Q: The target is the frataxin-like iron-binding protein CyaY from Dysgonomonas.

Target sequence: MNICTNIAVVSSTDKKIVESILQDIDENFECYTDIETNNNVCELEFSSRGQFSENIMSEITGKHQGNNLYMQVLTYDLSDELVEYHIYENGRWVDKLAEKYQYKR

Starting minibinder: KQGADLSPEELAARRAQAEQVRAIKEAIRARHPDLGPPGALSRRPLRIVEYDPARGVLVVFEDRAYRVPAEDVEALSDEELMAILREQQ

The two are predicted to dock like this:
């Protein structure tokens, strides 16, 4: 089963929510980069198996019901460059798949 | 814990690649101060995802992924790059 890279941005007006999200992510996934933090916004990278782990991520975000949490997760598999793009906003995950396009200049 | 079965060598390789991406992002931000610090503009339409020396920079714009040569990412403003990418959609 492939290991995917997830690049997550976590944002809330409440730092305690961000810290809780980061702790829960670290408990469920291998986090192998330093966490980049600016005020109430964090960026981190972690591994998952196969794809974006929707069940785990929904459990993590479900602890903080409401609209005071924003999360953006870009998930990709280096071997085939498939990109998934997941946004948590207004209490819901919205799934997007980034399509690959050839760059011409 | 997912990913805990990665070997130390695999983890080191992923960390090294992430550090390369960070260095490229910092160089790009030095040229584009309107991008802000890491994570501050998380809702930006243009995102730098990955750097691969053989393939270039993986850039996501409007839910589409592009492999852009590093020299173009470094040379073009955000506005210029976005304009180019829009024309290719």
């Amino acid at each position: 089963m492939n290991i995917c890279t997830n690049i997550a941005v976590v944002s809330s007006t409440d730092k305690k929510i961000v810290e809780s999200i980061l702790q829960d992510i670290d408990e469920n996934f291998e986090c192998y980069t330093d966490i980049e933090t600016n005020n109430n916004v964090c960026e981190l990278e972690f591994s998952s198996r196969g794809q974006f782990s929707e069940n785990i991520m929904s459990e993590i975000t479900g602890k903080h019901q409401g609209n005071n949490l924003y999360m953006q997760v870009l998930t990709y598999d280096l071997s085939d460059e498939l990109v998934e793009y997941h946004i948590y906003e207004n209490g819901r995950w919205v799934d997007k798949l980034a399509e690959k396009y050839q760059y011409k200049r | 814990k997912q990913g805990a079965d990665l070997s130390p060598e695999e983890l080191a390789a992923r960390r090294a690649q992430a550090e390369q991406v960070r260095a490229i992002k910092e160089a790009i931000r030095a040229r584009h101060p309107d991008l802000g610090p890491p994570g501050a503009l998380s809702r930006r339409p243009l995102r730098i995802v990955e750097y691969d020396p053989a393939r270039g920079v993986l850039v996501v714009f409007e839910d589409r992924a592009y492999r852009v040569p590093a020299e173009d990412v470094e040379a073009l403003s955000d506005e210029e790059l976005m304009a180019i990418l829009r024309e290719q959609q």

A: Every structure and binding outcome here is predicted from a modeled interface, and none is measured.

Q: Is binding predicted to be lost with p.Asp5Ser in the binder?

A: No, it's preserved at about the starting level. Neither design settles into a reliable pose, so contacts say nothing about removing this loop's charge. The starting design remains the parent.

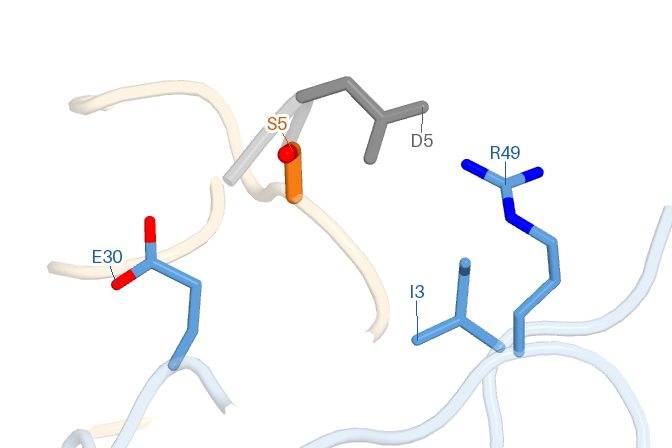
The p.Asp5Ser site near target Ile3, Glu30 and Arg49, with the old side chain gray, the new one orange and target residues blue. Each close-up shows one of several predicted models, with close polar atoms joined by dashes; some don't hold up in repeat predictions, and the text doesn't count them.

Q: Is the p.Arg15Met+p.Arg64Trp variant expected to be a stronger binder?

A: No, it's predicted to be weaker. Arginines in the first helix and third strand become hydrophobic, but the pose is still uncertain and neither mutation can be singled out.

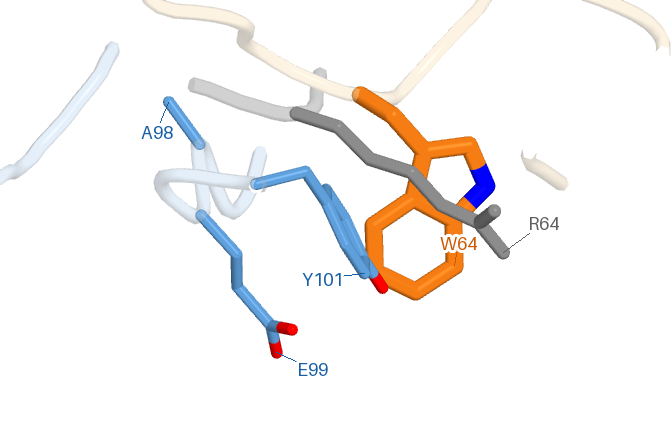
The p.Arg64Trp site with target Ala98, Glu99 and Tyr101.

Q: Say whether p.Val49Ile raises predicted binding.

A: It doesn't; modeled binding is flat. The first strand gains a slightly larger branched side chain, and the binder still has no dependable placement.

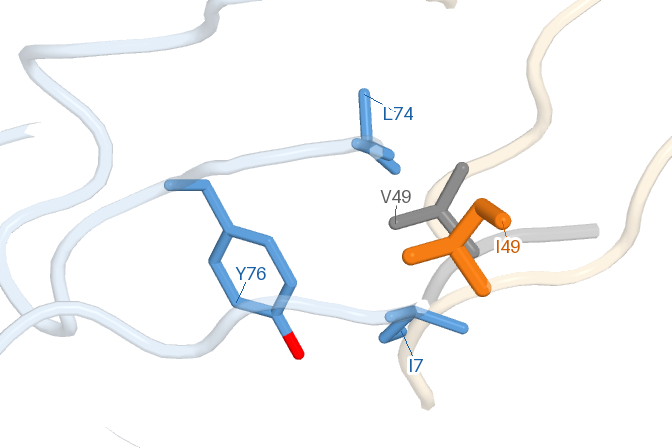
The p.Val49Ile site with target Ile7, Leu74 and Tyr76.

Q: For p.Ala65Ile, indicate the direction of any predicted change in binding.

A: Upward: modeled binding improves, and a credible pose emerges. In the binder's third strand, Ile65 rests against target Ala98 and forms a backbone hydrogen bond with target Tyr101. Isoleucine favors strands and offers more nonpolar surface than alanine, which may secure this pairing. This variant becomes the parent.

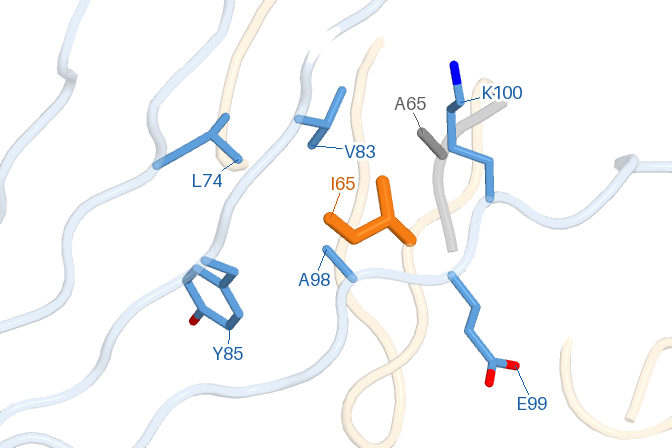
The p.Ala65Ile site with target Val83, Tyr85, Ala98 and Glu99.

Q: Is predicted binding lost with p.Leu81Gly?

A: Yes, it declines sharply. Binder Leu81 only grazes target Tyr103, yet with glycine the whole pose becomes uncertain. So faint a contact hardly explains that; glycine may instead destabilize the binder's fourth helix.

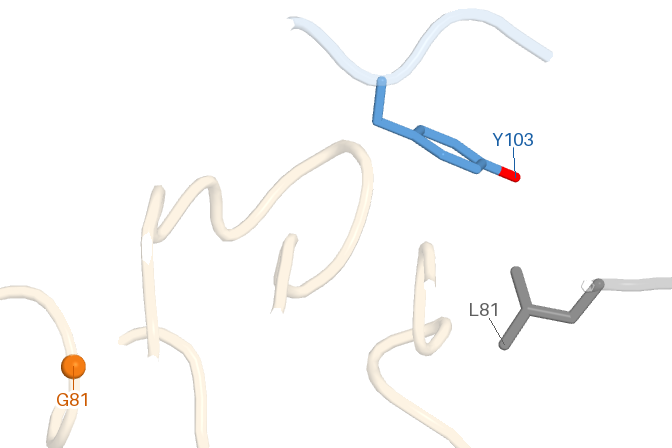
The p.Leu81Gly site overlaid on the parent's pose, with target Tyr103.

Q: Does p.Ala4Gln make a stronger binder in the model?

A: No, it's predicted to bind about as well. Either side chain in this loop merely brushes target Glu30. Elsewhere, binder Arg55 gains contact with target Asp80 while binder Gln2 loses its packing against target Arg49. The parent stays.

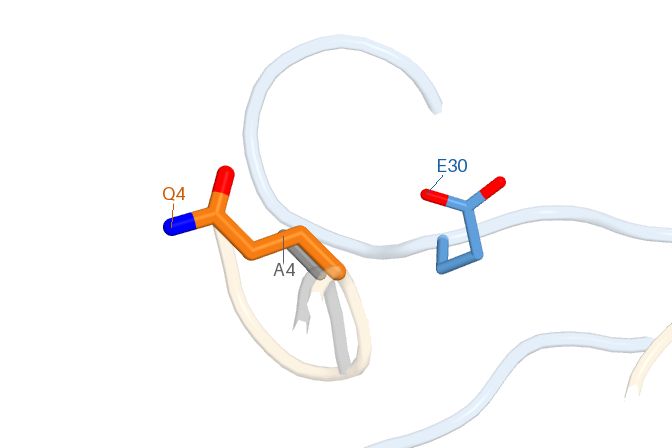
The p.Ala4Gln site with target Glu30.

Q: Say whether p.Val49Pro raises predicted binding.

A: It does, and this variant becomes the parent. Val49 lies against target Leu74, whereas proline only skims target Leu78 in a shifted pose. Binder Lys1 gains a salt bridge with target Asp26 and binder Arg14 engages target Ile3, though binder Arg22 leaves target Glu36. Since isoleucine made little difference earlier, proline's backbone constraint may matter more than side-chain packing.

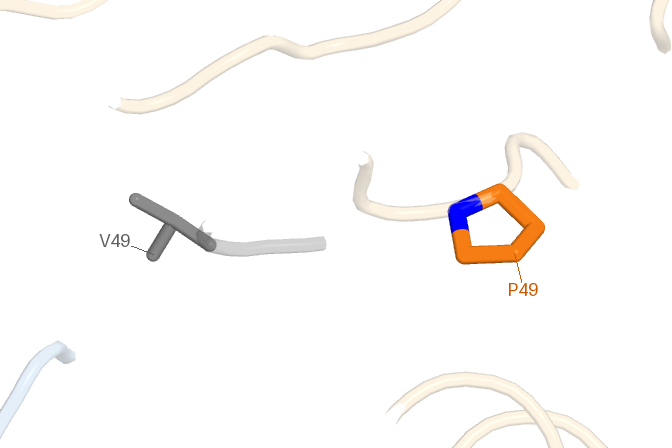
The p.Val49Pro site, with the old binder overlaid on the new pose.

Q: Which way does predicted binding move with p.Glu50Met?

A: Downward: it deteriorates. Glu50, in a binder loop, lightly touches target Leu78, while methionine finds no lasting partner. Binder Arg55 gains a hydrogen bond to the backbone of target Ser79, but binder Gln17 loses its bond to target Tyr76, which may be the greater cost.

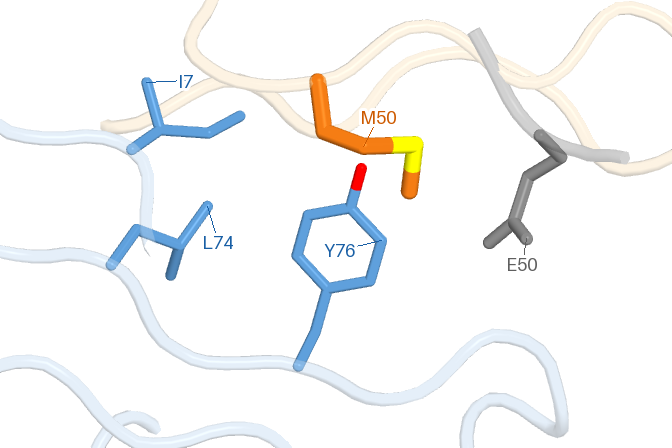
The p.Glu50Met site in overlaid binders, with target Ile7, Leu74 and Tyr76.

Q: Is modeled binding lost with p.Ile48Trp+p.Val60Met?

A: Yes, it declines, although both strand positions touch more of the target. Trp48 adds target Ile7 and Leu74 to the Tyr76 that isoleucine already meets, and Met60 newly reaches target Tyr85. However, hydrogen bonds vanish between binder Arg64 and target Tyr101, and between the backbones of binder Ile65 and target Glu99. The combined bulk may pry that strand pairing loose.

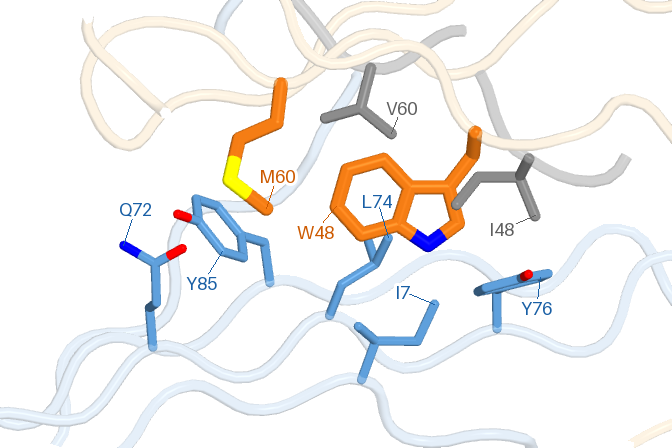
The p.Ile48Trp+p.Val60Met sites with target Ile7, Leu74, Tyr76 and Tyr85.

Q: Is the p.Asp5Tyr variant predicted to bind more strongly?

A: No, it's far weaker in the model. In this parent, Asp5 forms a salt bridge with target Arg49. Tyrosine is bulky and uncharged, and no reliable pose remains. The charge pair probably helps hold the loop; serine was tolerated only in a design that had no settled pose to lose.

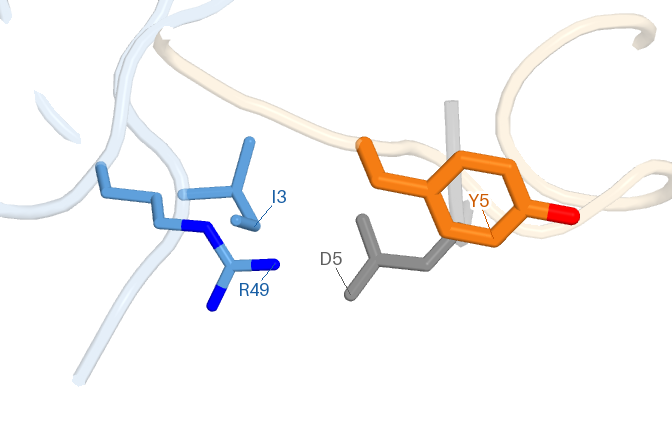
The p.Asp5Tyr site with target Ile3 and Arg49.

Q: Say whether p.Arg29Tyr raises predicted binding.

A: It doesn't; it lowers it. Arg29, in the binder's first helix, makes a salt bridge with target Glu43, while tyrosine keeps no steady contact. A neutral ring presumably suits this acidic spot less well.

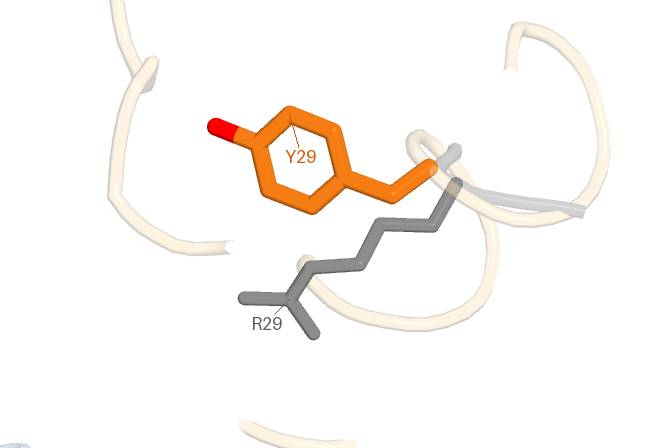
The p.Arg29Tyr site, with the old binder overlaid on the new pose.

Q: For p.Leu76Glu, what is the direction of any predicted change?

A: Downward: modeled binding deteriorates. Leu76, in a binder loop, sits at the fringe of target Tyr103 and Arg105, and glutamate holds neither. Despite new contacts elsewhere, binder Asp72 loses its hydrogen bond to target Tyr103. Leucine may help shape the surface that receives the target's tail.

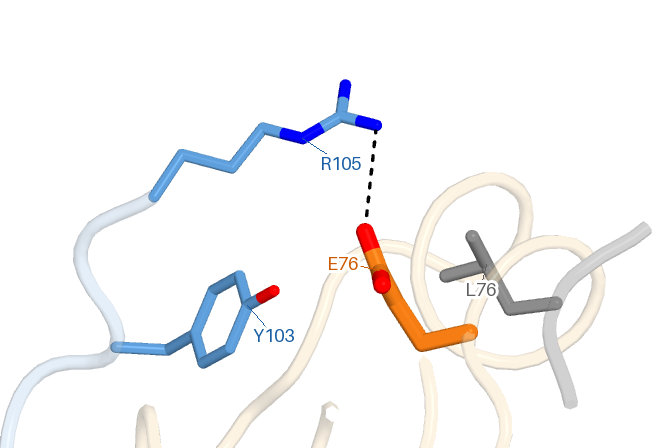
The p.Leu76Glu site with target Tyr103 and Arg105.

Q: Is binding expected to be lost with p.Arg14Ala?

A: Yes, predicted binding falls steeply. From the first helix, Arg14 hydrogen-bonds to the backbone of target Ile3 and presses against target Ile3 and Tyr32. Alanine has neither the reach nor the donor groups, and the pose becomes unreliable, suggesting that this arginine is an anchor.

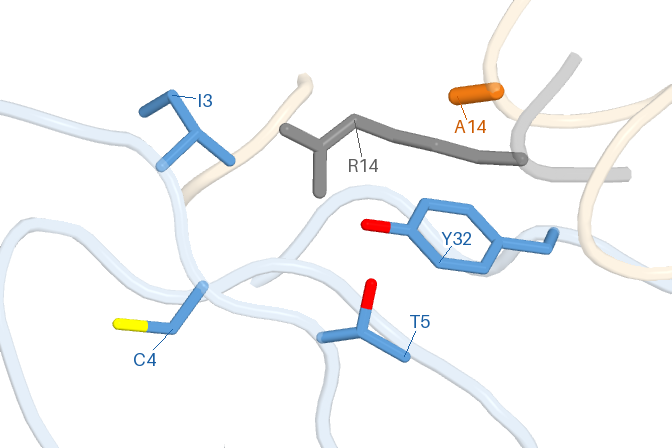
The p.Arg14Ala site overlaid on the parent's pose, with target Ile3, Thr5 and Tyr32.

Q: Is p.Asp72Gln a stronger binder in the predictions?

A: No, it's predicted to be much weaker. Asp72, in the third helix, packs against and hydrogen-bonds to target Tyr103 and forms a salt bridge with target Arg105. Glutamine sustains none of this, so a short, negatively charged side chain seems important for holding the tail.

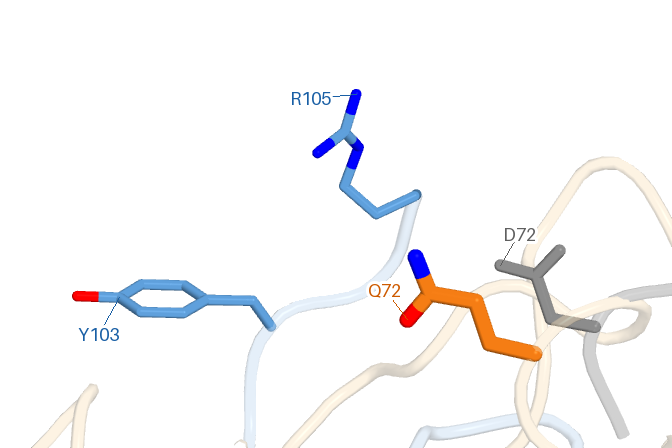
The p.Asp72Gln site with target Tyr103 and Arg105.

Q: Say whether p.Arg55Trp raises modeled binding.

A: It doesn't; it lowers it. Arg55, in a loop, scarcely meets target Leu78, whereas tryptophan lies against target Leu78, Glu81 and Lys100. But the pose shifts, separating binder Gln17 from target Tyr76 and binder Ala18 from target Tyr32. The new contacts apparently fail to repay those the first helix gives up.

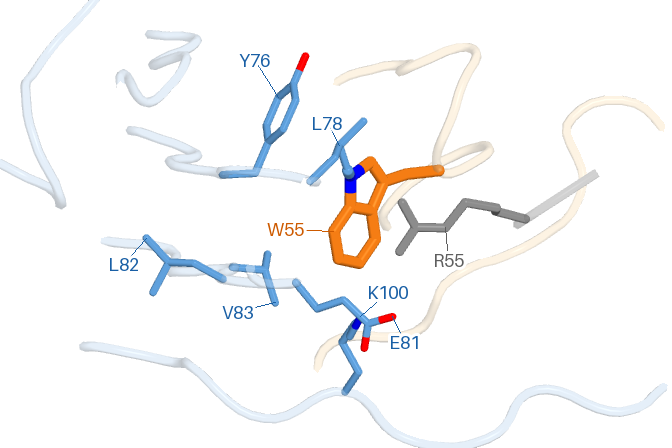
The p.Arg55Trp site in overlaid binders, with target Leu78, Glu81 and Lys100.

Q: Indicate the direction of any predicted change with p.Asp5Glu+p.Leu76Gln.

A: Downward: modeled binding deteriorates greatly. Glu5 keeps the salt bridge with target Arg49 and adds contact with target Ile3, while Gln76 turns a faint touch into a hydrogen bond with target Tyr103. Yet the binder moves, its Lys1 losing target Asp26, its Gln17 losing target Tyr76, and its Glu26 nearing the like-charged target Glu36. That rearrangement may explain the drop, but either mutation could be responsible.

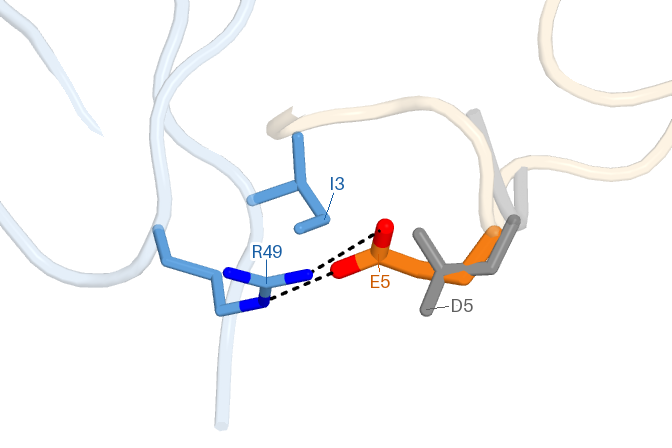
The p.Asp5Glu site with target Ile3 and Arg49.

Q: Is predicted binding lost with p.Gly3Leu+p.Leu11Met?

A: Yes, it declines heavily, leaving no trustworthy pose. In the parent, loop residue Gly3 lies just within reach of target Ile3, Glu30 and Ser47, and helical Leu11 rests on target Tyr32. Leucine may crowd the loop, or methionine may fit the ring less well; the effects can't be separated.

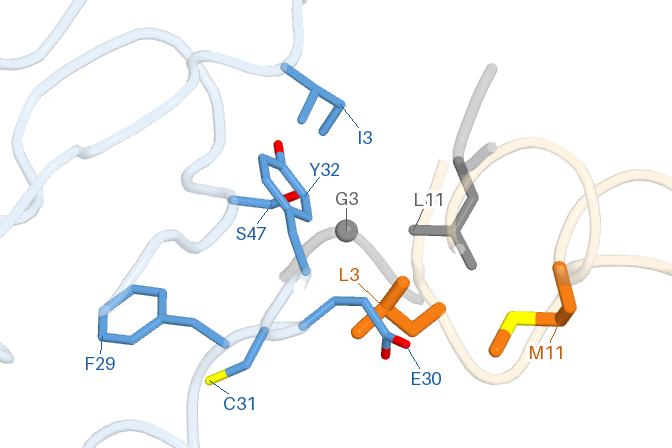
The p.Gly3Leu+p.Leu11Met sites overlaid on the parent's pose, with target Ile3, Glu30, Tyr32 and Ser47.

Q: Is the p.Glu19Arg+p.Pro38Glu variant predicted to be a stronger binder?

A: Yes, far stronger in the model, and it becomes the parent. In the first helix, Glu19 packs against target Thr33, while arginine only brushes target Thr33 and Glu45. In the second, Pro38 lies on target Val9 and Val41, while glutamate meets target Ile87, close to the like-charged target Glu89.

Those contacts alone don't explain the gain. Binder Arg29 even loses its salt bridge with target Glu43, but binder Val21, Leu46 and Leu58 now pack against target Tyr76, Leu74 and Leu78, respectively. Better hydrophobic seating is a plausible reason, though neither mutation can take sole credit.

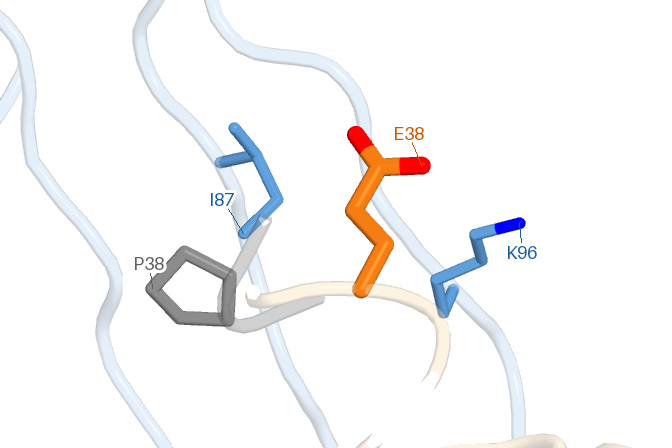
The p.Pro38Glu site in overlaid binders, with target Ile87 and Lys96.

Q: Say whether p.Gln17Met+p.Leu41Tyr raises predicted binding.

A: It doesn't; it lowers it greatly. Met17, in the first helix, still touches target Tyr76 but lacks glutamine's hydrogen bond to it. At position 41, in the second helix, tyrosine keeps target Gln72 but trades leucine's contact with target Tyr85 for Val9. Binder Val21 also loses target Tyr76. New polar contacts elsewhere seem not to compensate, and the two mutations' shares are unknown.

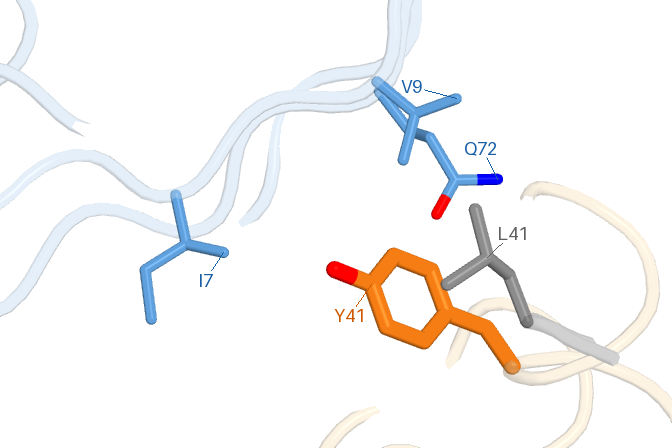
The p.Leu41Tyr site in overlaid binders, with target Ile7, Val9 and Gln72.

Q: Which design comes out best overall?

A: The one carrying p.Glu19Arg+p.Pro38Glu+p.Val49Pro+p.Ala65Ile. It has a confidently modeled interface and is predicted to bind far better than the start.

Final sequence: KQGADLSPEELAARRAQARQVRAIKEAIRARHPDLGPEGALSRRPLRIPEYDPARGVLVVFEDRIYRVPAEDVEALSDEELMAILREQQ

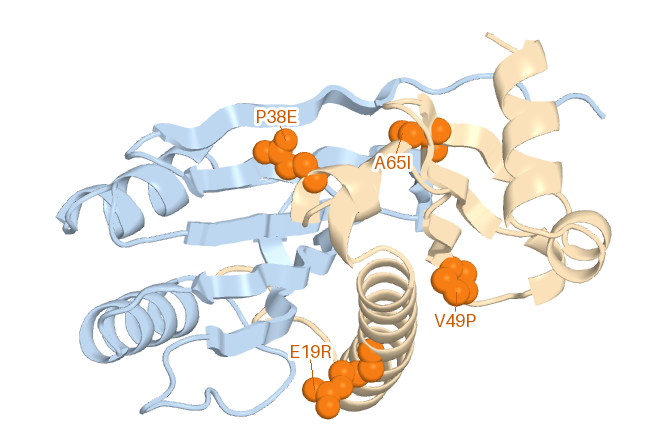
The final complex, with the target pale blue, the binder pale orange and side chains that differ from the start as orange spheres.

Q: What does this target want from a binder?

A: The predictions favor medium-sized hydrophobic side chains across its sheet: binder Val21, Leu41, Leu46, Ile48 and Val60 cover target Ile7, Leu74, Tyr76, Val83 and Tyr85. Binder Ile65 adds packing and pairs its backbone with target Glu99 and Tyr101, while proline at binder position 49 appears to help set the pose.

Around that center, they favor matched polar groups. On the binder, that means Asp5 for target Arg49, Arg14 for target Ile3 and Tyr32, Gln17 for target Tyr76, basic Arg22 and Lys25 for target Glu43, and Asp72 for target Tyr103 and Arg105. Arg19 and Glu38 are supported only as a pair.

The predictions disfavor stripping those anchors, replacing binder Leu81 with glycine or binder Leu76 with glutamate, and adding bulky aromatics that gain local contacts while established hydrogen bonds are lost.